# Side-chain swaps in a nanobody against an HPt domain protein

The starting design was a 119-residue nanobody modelled against an HPt domain-containing protein from unclassified Lachnospiraceae. The target sequence may be just one domain of that protein.

Target: MTVQEFYEEVGGDYNDIMSRLRTEERIKKFAGMFTRDESYNTLIRCVNEGDADEAFRAAHTMKGMCQNMAFTRLYQSSHAITEILRGKDMDGAKQMLDTVTEDYNIVIAGIQKLLA

Starting nanobody: QVQLVESGGGLVQAGGSLRLSCAASGSILDFPRVGWYRQAPGKQRELVAAIIVLSNTEYADSVKGRFTISRDNAKNTVYLQMNSLKPGDTAVYYCNLSEGFQPGVGAYWGQGTQVTVSS

Computed backbone of the complex, before any changes:
Amino acid sequence: MTVQEFYEEVGGDYNDIMSRLRTEERIKKFAGMFTRDESYNTLIRCVNEGDADEAFRAAHTMKGMCQNMAFTRLYQSSHAITEILRGKDMDGAKQMLDTVTEDYNIVIAGIQKLLA
Amino acid sequence: QVQLVESGGGLVQAGGSLRLSCAASGSILDFPRVGWYRQAPGKQRELVAAIIVLSNTEYADSVKGRFTISRDNAKNTVYLQMNSLKPGDTAVYYCNLSEGFQPGVGAYWGQGTQVTVSS
């Protein structure tokens, strides 16, 4: 799978990331680094535990990483849950988790195919 | 391995300016996070400024509006423009490249450059 096909599959902005990193090799390298970040696991755990402050920090971090990698679809759901958590609406955050998880799993599965 | 060499430090009067440079032996585009940290005697090393991949910048509250981080990818160099310097800015300044989005993941550090701000 090409890097451009990967970005189309995960709902990202290929032209944006290429303009910044200049090579597909760097994009692949940074995608691998994304898979090793713990922000998603922290977000899921903290929402389930009711820790609003840590959940907000994890969501905000994931939103920033998605913006950095031009993962537009996951950015949008990460932004949405970040704003819900900013308002400390923990029931709303729990309801949003399935969408965030779906978008996250699409990105992770896409990266695994890209780096295979 | 990437080697980092900081330069541009020195002694400066309060209110003055300095520009720090960090020359890398390899491409700084290979690192999602590049930044400057500082450590004063008896204190922990603290973030000063960082650039993350897509030109997102982070600044310590104590330096916002006075310091500007920038990069020249063609020269593999990271800069810190420091204006309106205060005695509290006195520290060793370290350049940092990280292989992850968070600080400290696969990090490379320079030897540091001393900045001394006299009152």

Residues are numbered sequentially along each chain, not by an antibody scheme. All three binding loops reached the target's helices. In CDR1, L29 lay against target R26, D30 formed a salt bridge with that arginine, and P32 rested on target F30 and M33. In CDR2, I52 and N56 met target N68, the latter through a hydrogen bond, while V53 touched target F30 and N68, and L54 leaned on target R20. From CDR3, F101 sat among target M33, F34, M65 and M69.

Every structure here was computed, and every change in binding reflects how a structure prediction model judged the interface, not a measurement. Each mutant was built from the best design so far and compared with it.

## L29->E

The L29->E swap in CDR1 was predicted to leave binding about the same. Glutamate kept leucine's contact with target R26, and added a backbone hydrogen bond to it and a salt bridge to target R22. Meanwhile, binder L54 lost touch with target R20. An acid suits arginine neighbors, but exposed salt bridges compete with water and often gain little. The swap was not kept.

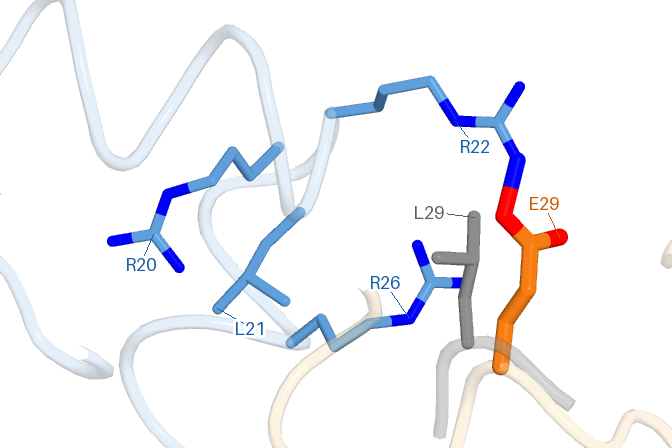
L29->E near target R20, L21, R22 and R26, with the old side chain gray, the new one orange and target residues blue. These views use one predicted model apiece and draw its polar contacts as dashes; the text follows the consensus of the predictions, so the two can differ.

## Q102->L

In CDR3, Q102->L was computed to be unfavorable. Glutamine had brushed target D37, S39, T61 and M65, whereas leucine only grazed D37. Those neighbors are mostly polar, so a side chain unable to form hydrogen bonds may have been a poor match. Glutamine stayed.

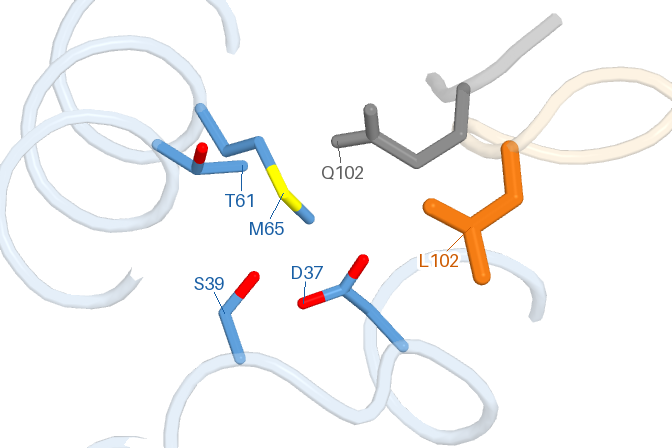
Q102->L with target D37, S39, T61 and M65.

## I52->Y

The CDR2 swap I52->Y was computed to be neutral. Tyrosine lay against target N68, as isoleucine had. Binder V53 and N56 lost their contacts with N68, while binder F101 gained one and Q102 formed a hydrogen bond to target S39. The larger ring seemed to redistribute contacts without a net gain, and it was set aside.

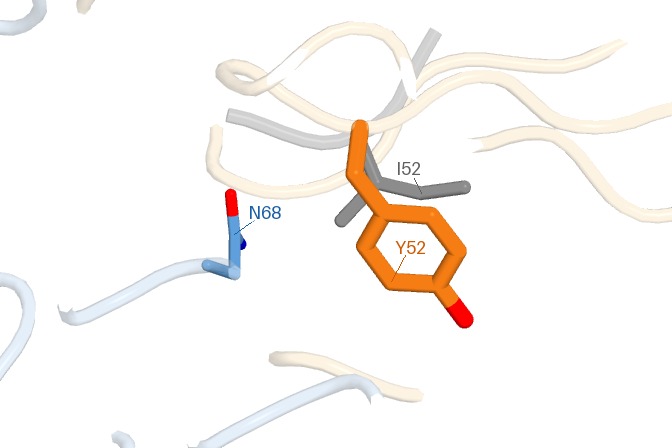
I52->Y beside target N68.

## L29->I/N56->Q/F101->G

This mutant, with a swap in each loop, was predicted to weaken binding greatly. The model could not place it reliably, leaving no new contacts to read. Glycine removed the whole ring that had sat among target M33, F34, M65 and M69, a plausible cause. However, the swaps also altered binder residues touching target R26 and N68, so blame could not be assigned. None was retained.

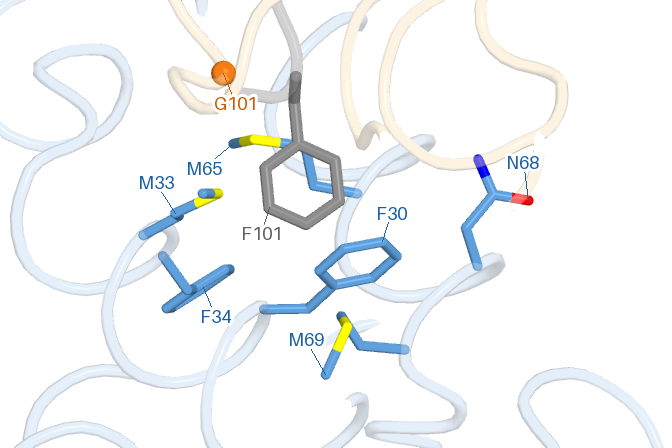
F101->G with target F30, M33, F34, M65, N68 and M69.

## D30->S

Predicted binding hardly moved with D30->S in CDR1. Aspartate's salt bridge to target R26 disappeared, and serine made only faint contact with target K29, F30 and M33. That charge pair was apparently dispensable in this setting. With nothing gained, the starting design remained the best design so far.

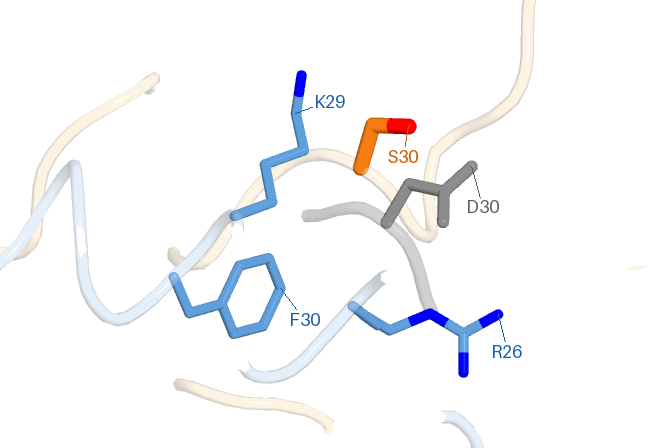
D30->S near target R26, K29 and F30.

## L54->Y

The L54->Y swap in CDR2 was predicted to strengthen binding. Leucine had leaned on target R20; tyrosine instead settled against target L21, R26 and F30 and hydrogen-bonded to R26. Tyrosine offers a broad ring for nonpolar surfaces and a hydroxyl for polar partners, which probably suited this mixed patch. This mutant became the best design so far.

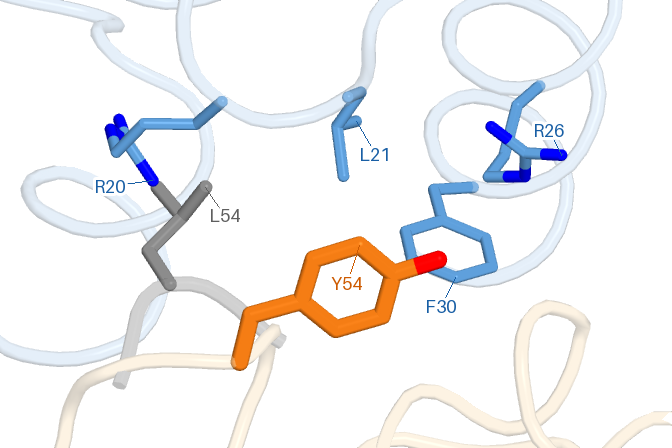
L54->Y with target R20, L21, R26 and F30, the old binder laid onto the new pose.

## F31->M

Swapping F31->M in CDR1 made no appreciable difference to predicted binding. Both side chains only skimmed target F30, so exchanging a rigid ring for a flexible chain had little interface to affect. The swap was not adopted.

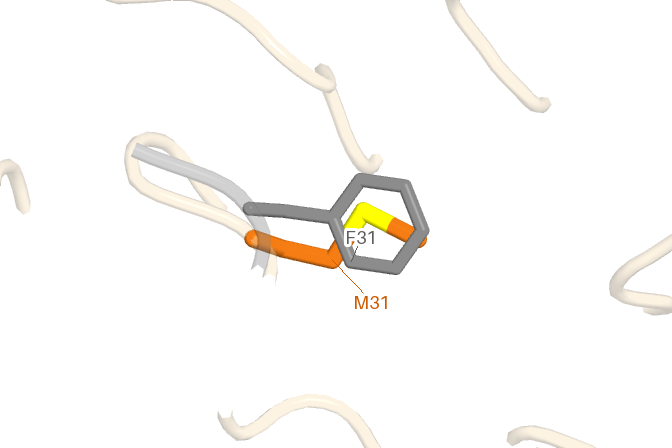
F31->M, with no target residue close enough to be drawn.

## D30->Q/V53->F/Q102->Y

Together, these swaps were computed to be strongly unfavorable. The nanobody took a different pose. Binder D30 had formed salt bridges with target R26 and K29, but glutamine only grazed target N68. Binder position 53 moved from target L21, F30 and N68 to M33, F34, M65 and M69, the patch F101 had occupied. Binder position 102 left target T61 for R26 and F30.

The new phenylalanine may have competed for the hydrophobic patch, though no swap was tested alone. The design carrying only L54->Y stayed ahead.

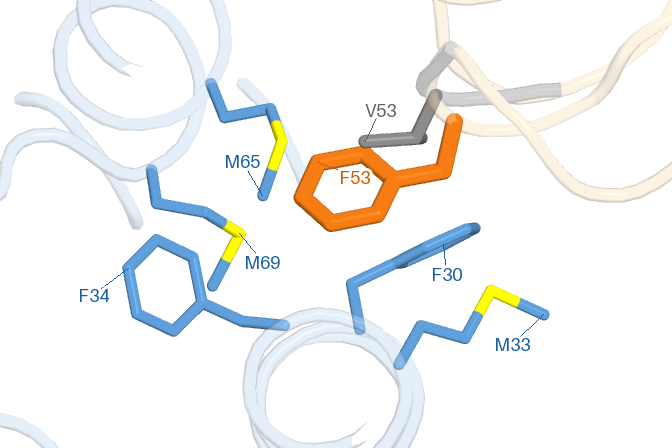
V53->F with target F30, M33, F34, M65 and M69, the old binder laid onto the new pose.

## Y54->W/N56->S/Q102->Y

A large loss of binding was predicted for Y54->W/N56->S/Q102->Y. No dependable pose emerged. Tryptophan lacked the hydroxyl that tyrosine could offer target R26, serine shortened a side chain touching target N68, and a bulky ring replaced the glutamine beside target T61. Any of these could have mattered, and all were discarded.

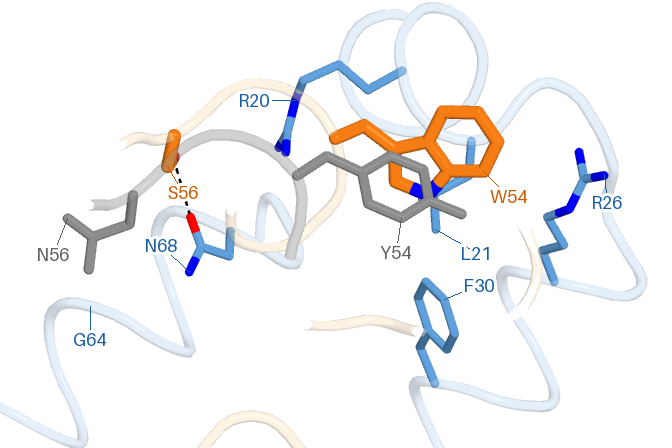
Y54->W and N56->S with target R20, L21, R26, F30, G64 and N68.

## F101->V

On its own, F101->V in CDR3 was predicted to weaken binding severely. The model no longer found a convincing placement. Valine is hydrophobic, but short and branched, and probably could not span target M33, F34, M65 and M69 as the flat ring had. Hydrophobicity alone was evidently insufficient, and phenylalanine stayed.

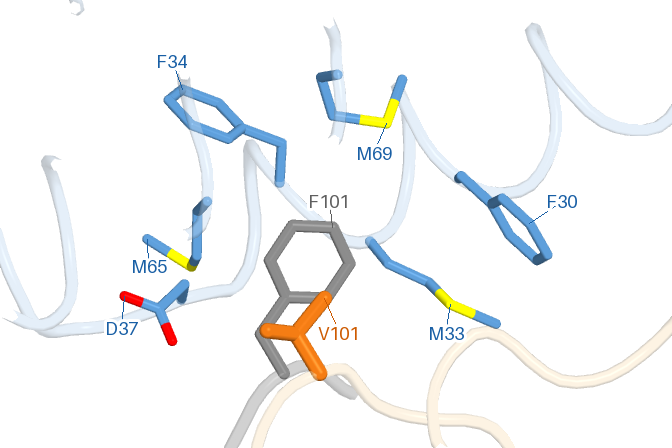
F101->V with target F30, M33, F34, D37, M65 and M69.

## F31->M/F101->W/Q102->H

The computed effect of F31->M/F101->W/Q102->H was highly unfavorable. The pose was too uncertain to interpret. Since F31->M alone had been neutral, suspicion fell on the CDR3 pair: a larger ring at the target's methionine-rich patch and a histidine beside target T61. This mutant could not separate them and was dropped.

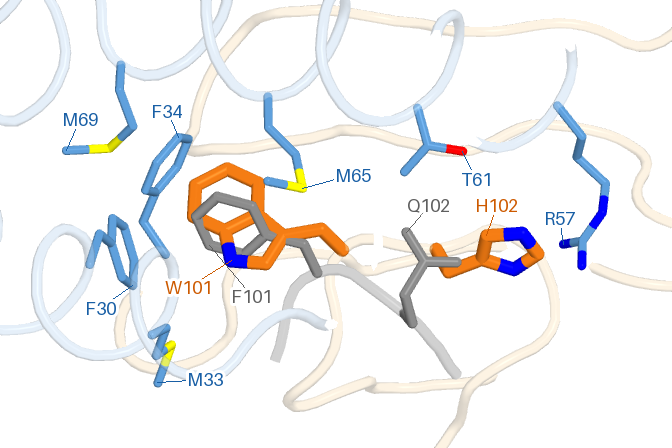
F101->W and Q102->H with target F30, M33, F34, R57, T61, M65 and M69.

## E99->K

Reversing a CDR3 charge with E99->K left predicted binding essentially unchanged. Glutamate and lysine each made only glancing contact with target M33. Neither had a charged partner on the target, which likely explained the indifference. Glutamate was retained.

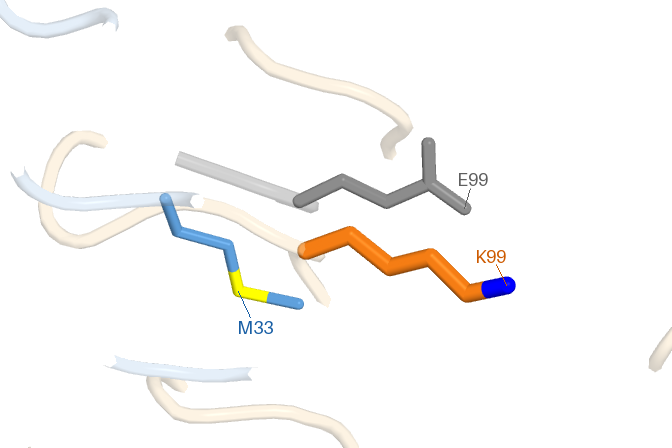
E99->K beside target M33.

## P32->V

In CDR1, P32->V was computed to be favorable. Valine rested on target F30 and M33, just as proline had, while over in CDR2, N56 gained a hydrogen bond to target R20. Removing proline's backbone constraint may have let the loops settle differently while preserving a small nonpolar contact. The local contacts alone did not explain the gain. Valine joined Y54 in the best design so far.

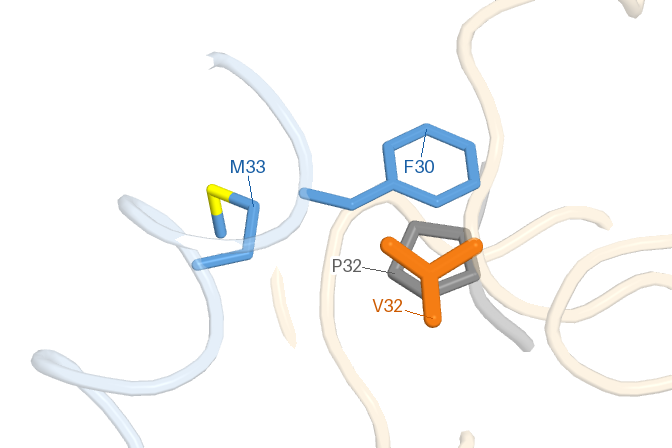
P32->V against target F30 and M33.

## V53->L

Lengthening a CDR2 side chain with V53->L was predicted to weaken binding. Leucine kept valine's contacts with target F30 and N68 but traded L21 for M69. Binder D30 also lost its salt bridge to target R26, and binder N56 its hydrogen bond to target R20. The extra bulk may have nudged the loops out of position, so V53 stayed.

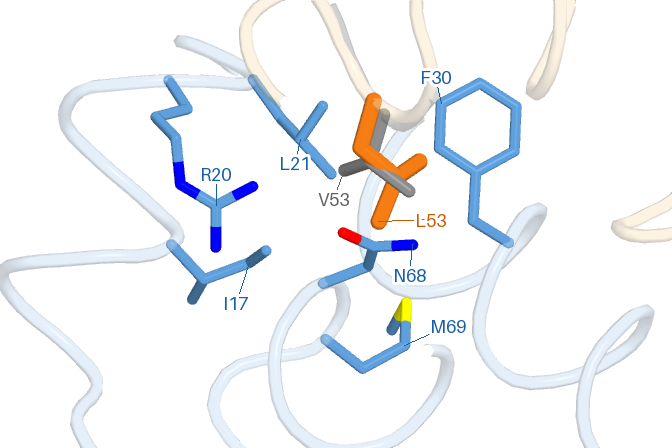
V53->L with target I17, R20, L21, F30, N68 and M69.

## L29->E/F31->M/S55->T

This combination of CDR1 and CDR2 swaps was predicted to strengthen binding. Binder L29 had by now only skimmed target R26 and F30, whereas glutamate formed a salt bridge and a backbone hydrogen bond with R26. Binder M31 still only grazed target F30, T55 lay against target R20 as serine had, and binder V53 gained contact with target M69.

L29->E and F31->M had each been neutral in earlier designs, and S55->T was never tried alone. The gain could have come from threonine, the combination or the changed background. All three were carried forward.

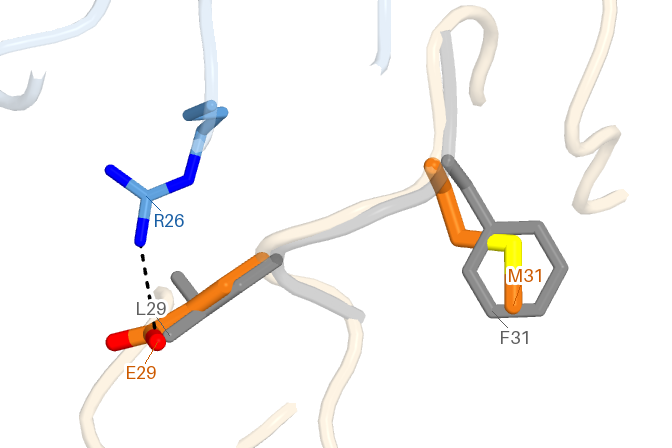
L29->E and F31->M with target R26.

## F101->W

As a single CDR3 swap, F101->W was computed to be very unfavorable. Tryptophan still contacted target M33, F34, M65 and M69, and also reached N68, to which binder N56 gained a hydrogen bond. However, binder E29 and V53 lost their backbone hydrogen bonds to target R26 and R20, respectively. The larger ring may have shifted the other loops, so touching more of the target did not mean fitting it better. The swap was rejected.

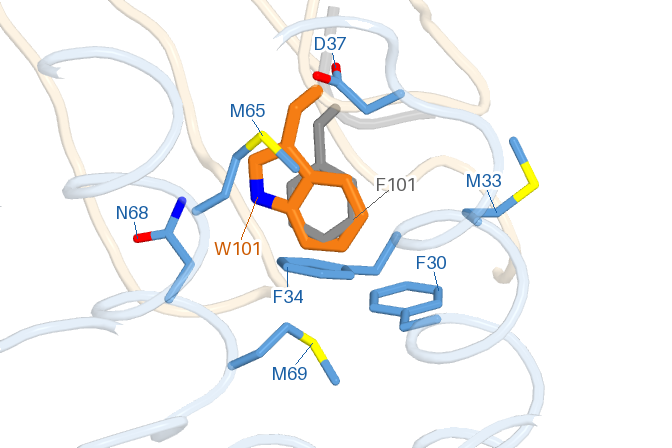
F101->W with target F30, M33, F34, D37, M65, N68 and M69.

## The final design

The best design overall carried L29->E/F31->M/P32->V/L54->Y/S55->T. It was predicted to bind far more strongly than the starting nanobody, with a confidently modelled interface.

Final nanobody: QVQLVESGGGLVQAGGSLRLSCAASGSIEDMVRVGWYRQAPGKQRELVAAIIVYTNTEYADSVKGRFTISRDNAKNTVYLQMNSLKPGDTAVYYCNLSEGFQPGVGAYWGQGTQVTVSS

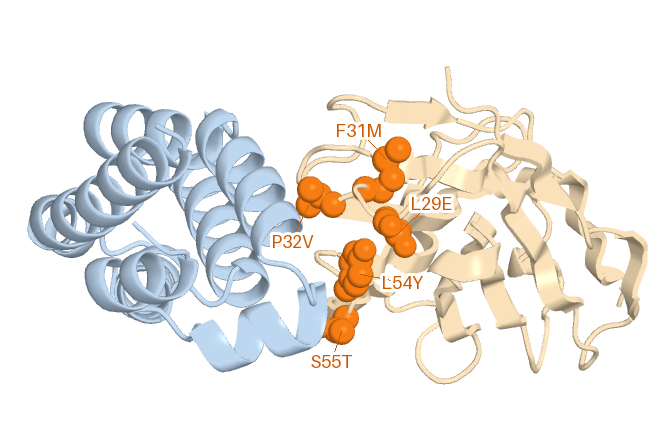
The final complex, with the target pale blue, the binder pale orange and side chains that differ from the start as orange spheres.

## What this target wants from a binder

The predictions favored phenylalanine at binder position 101, fitted among target M33, F34, M65 and M69. Both smaller valine and larger tryptophan were heavily penalized. Nearby, they favored compact nonpolar side chains: V32 against target F30 and M33, and V53 against target L21, F30, N68 and M69. Tyrosine at binder position 54 suited the mixed surface of target L21, R26 and F30.

Around this core, the preferred design was polar. Binder E29 paired with target R26, and D30 with R26 and K29, although neither acid mattered much when tested alone in the starting design. Binder T55 and N56 met target R20, I52 and N56 flanked target N68, and Q102 hydrogen-bonded to D37 in a target loop. Binder positions 31 and 99 tolerated the swaps tried.

The predictions argued against resizing F101, enlarging V53 or replacing Q102 with leucine.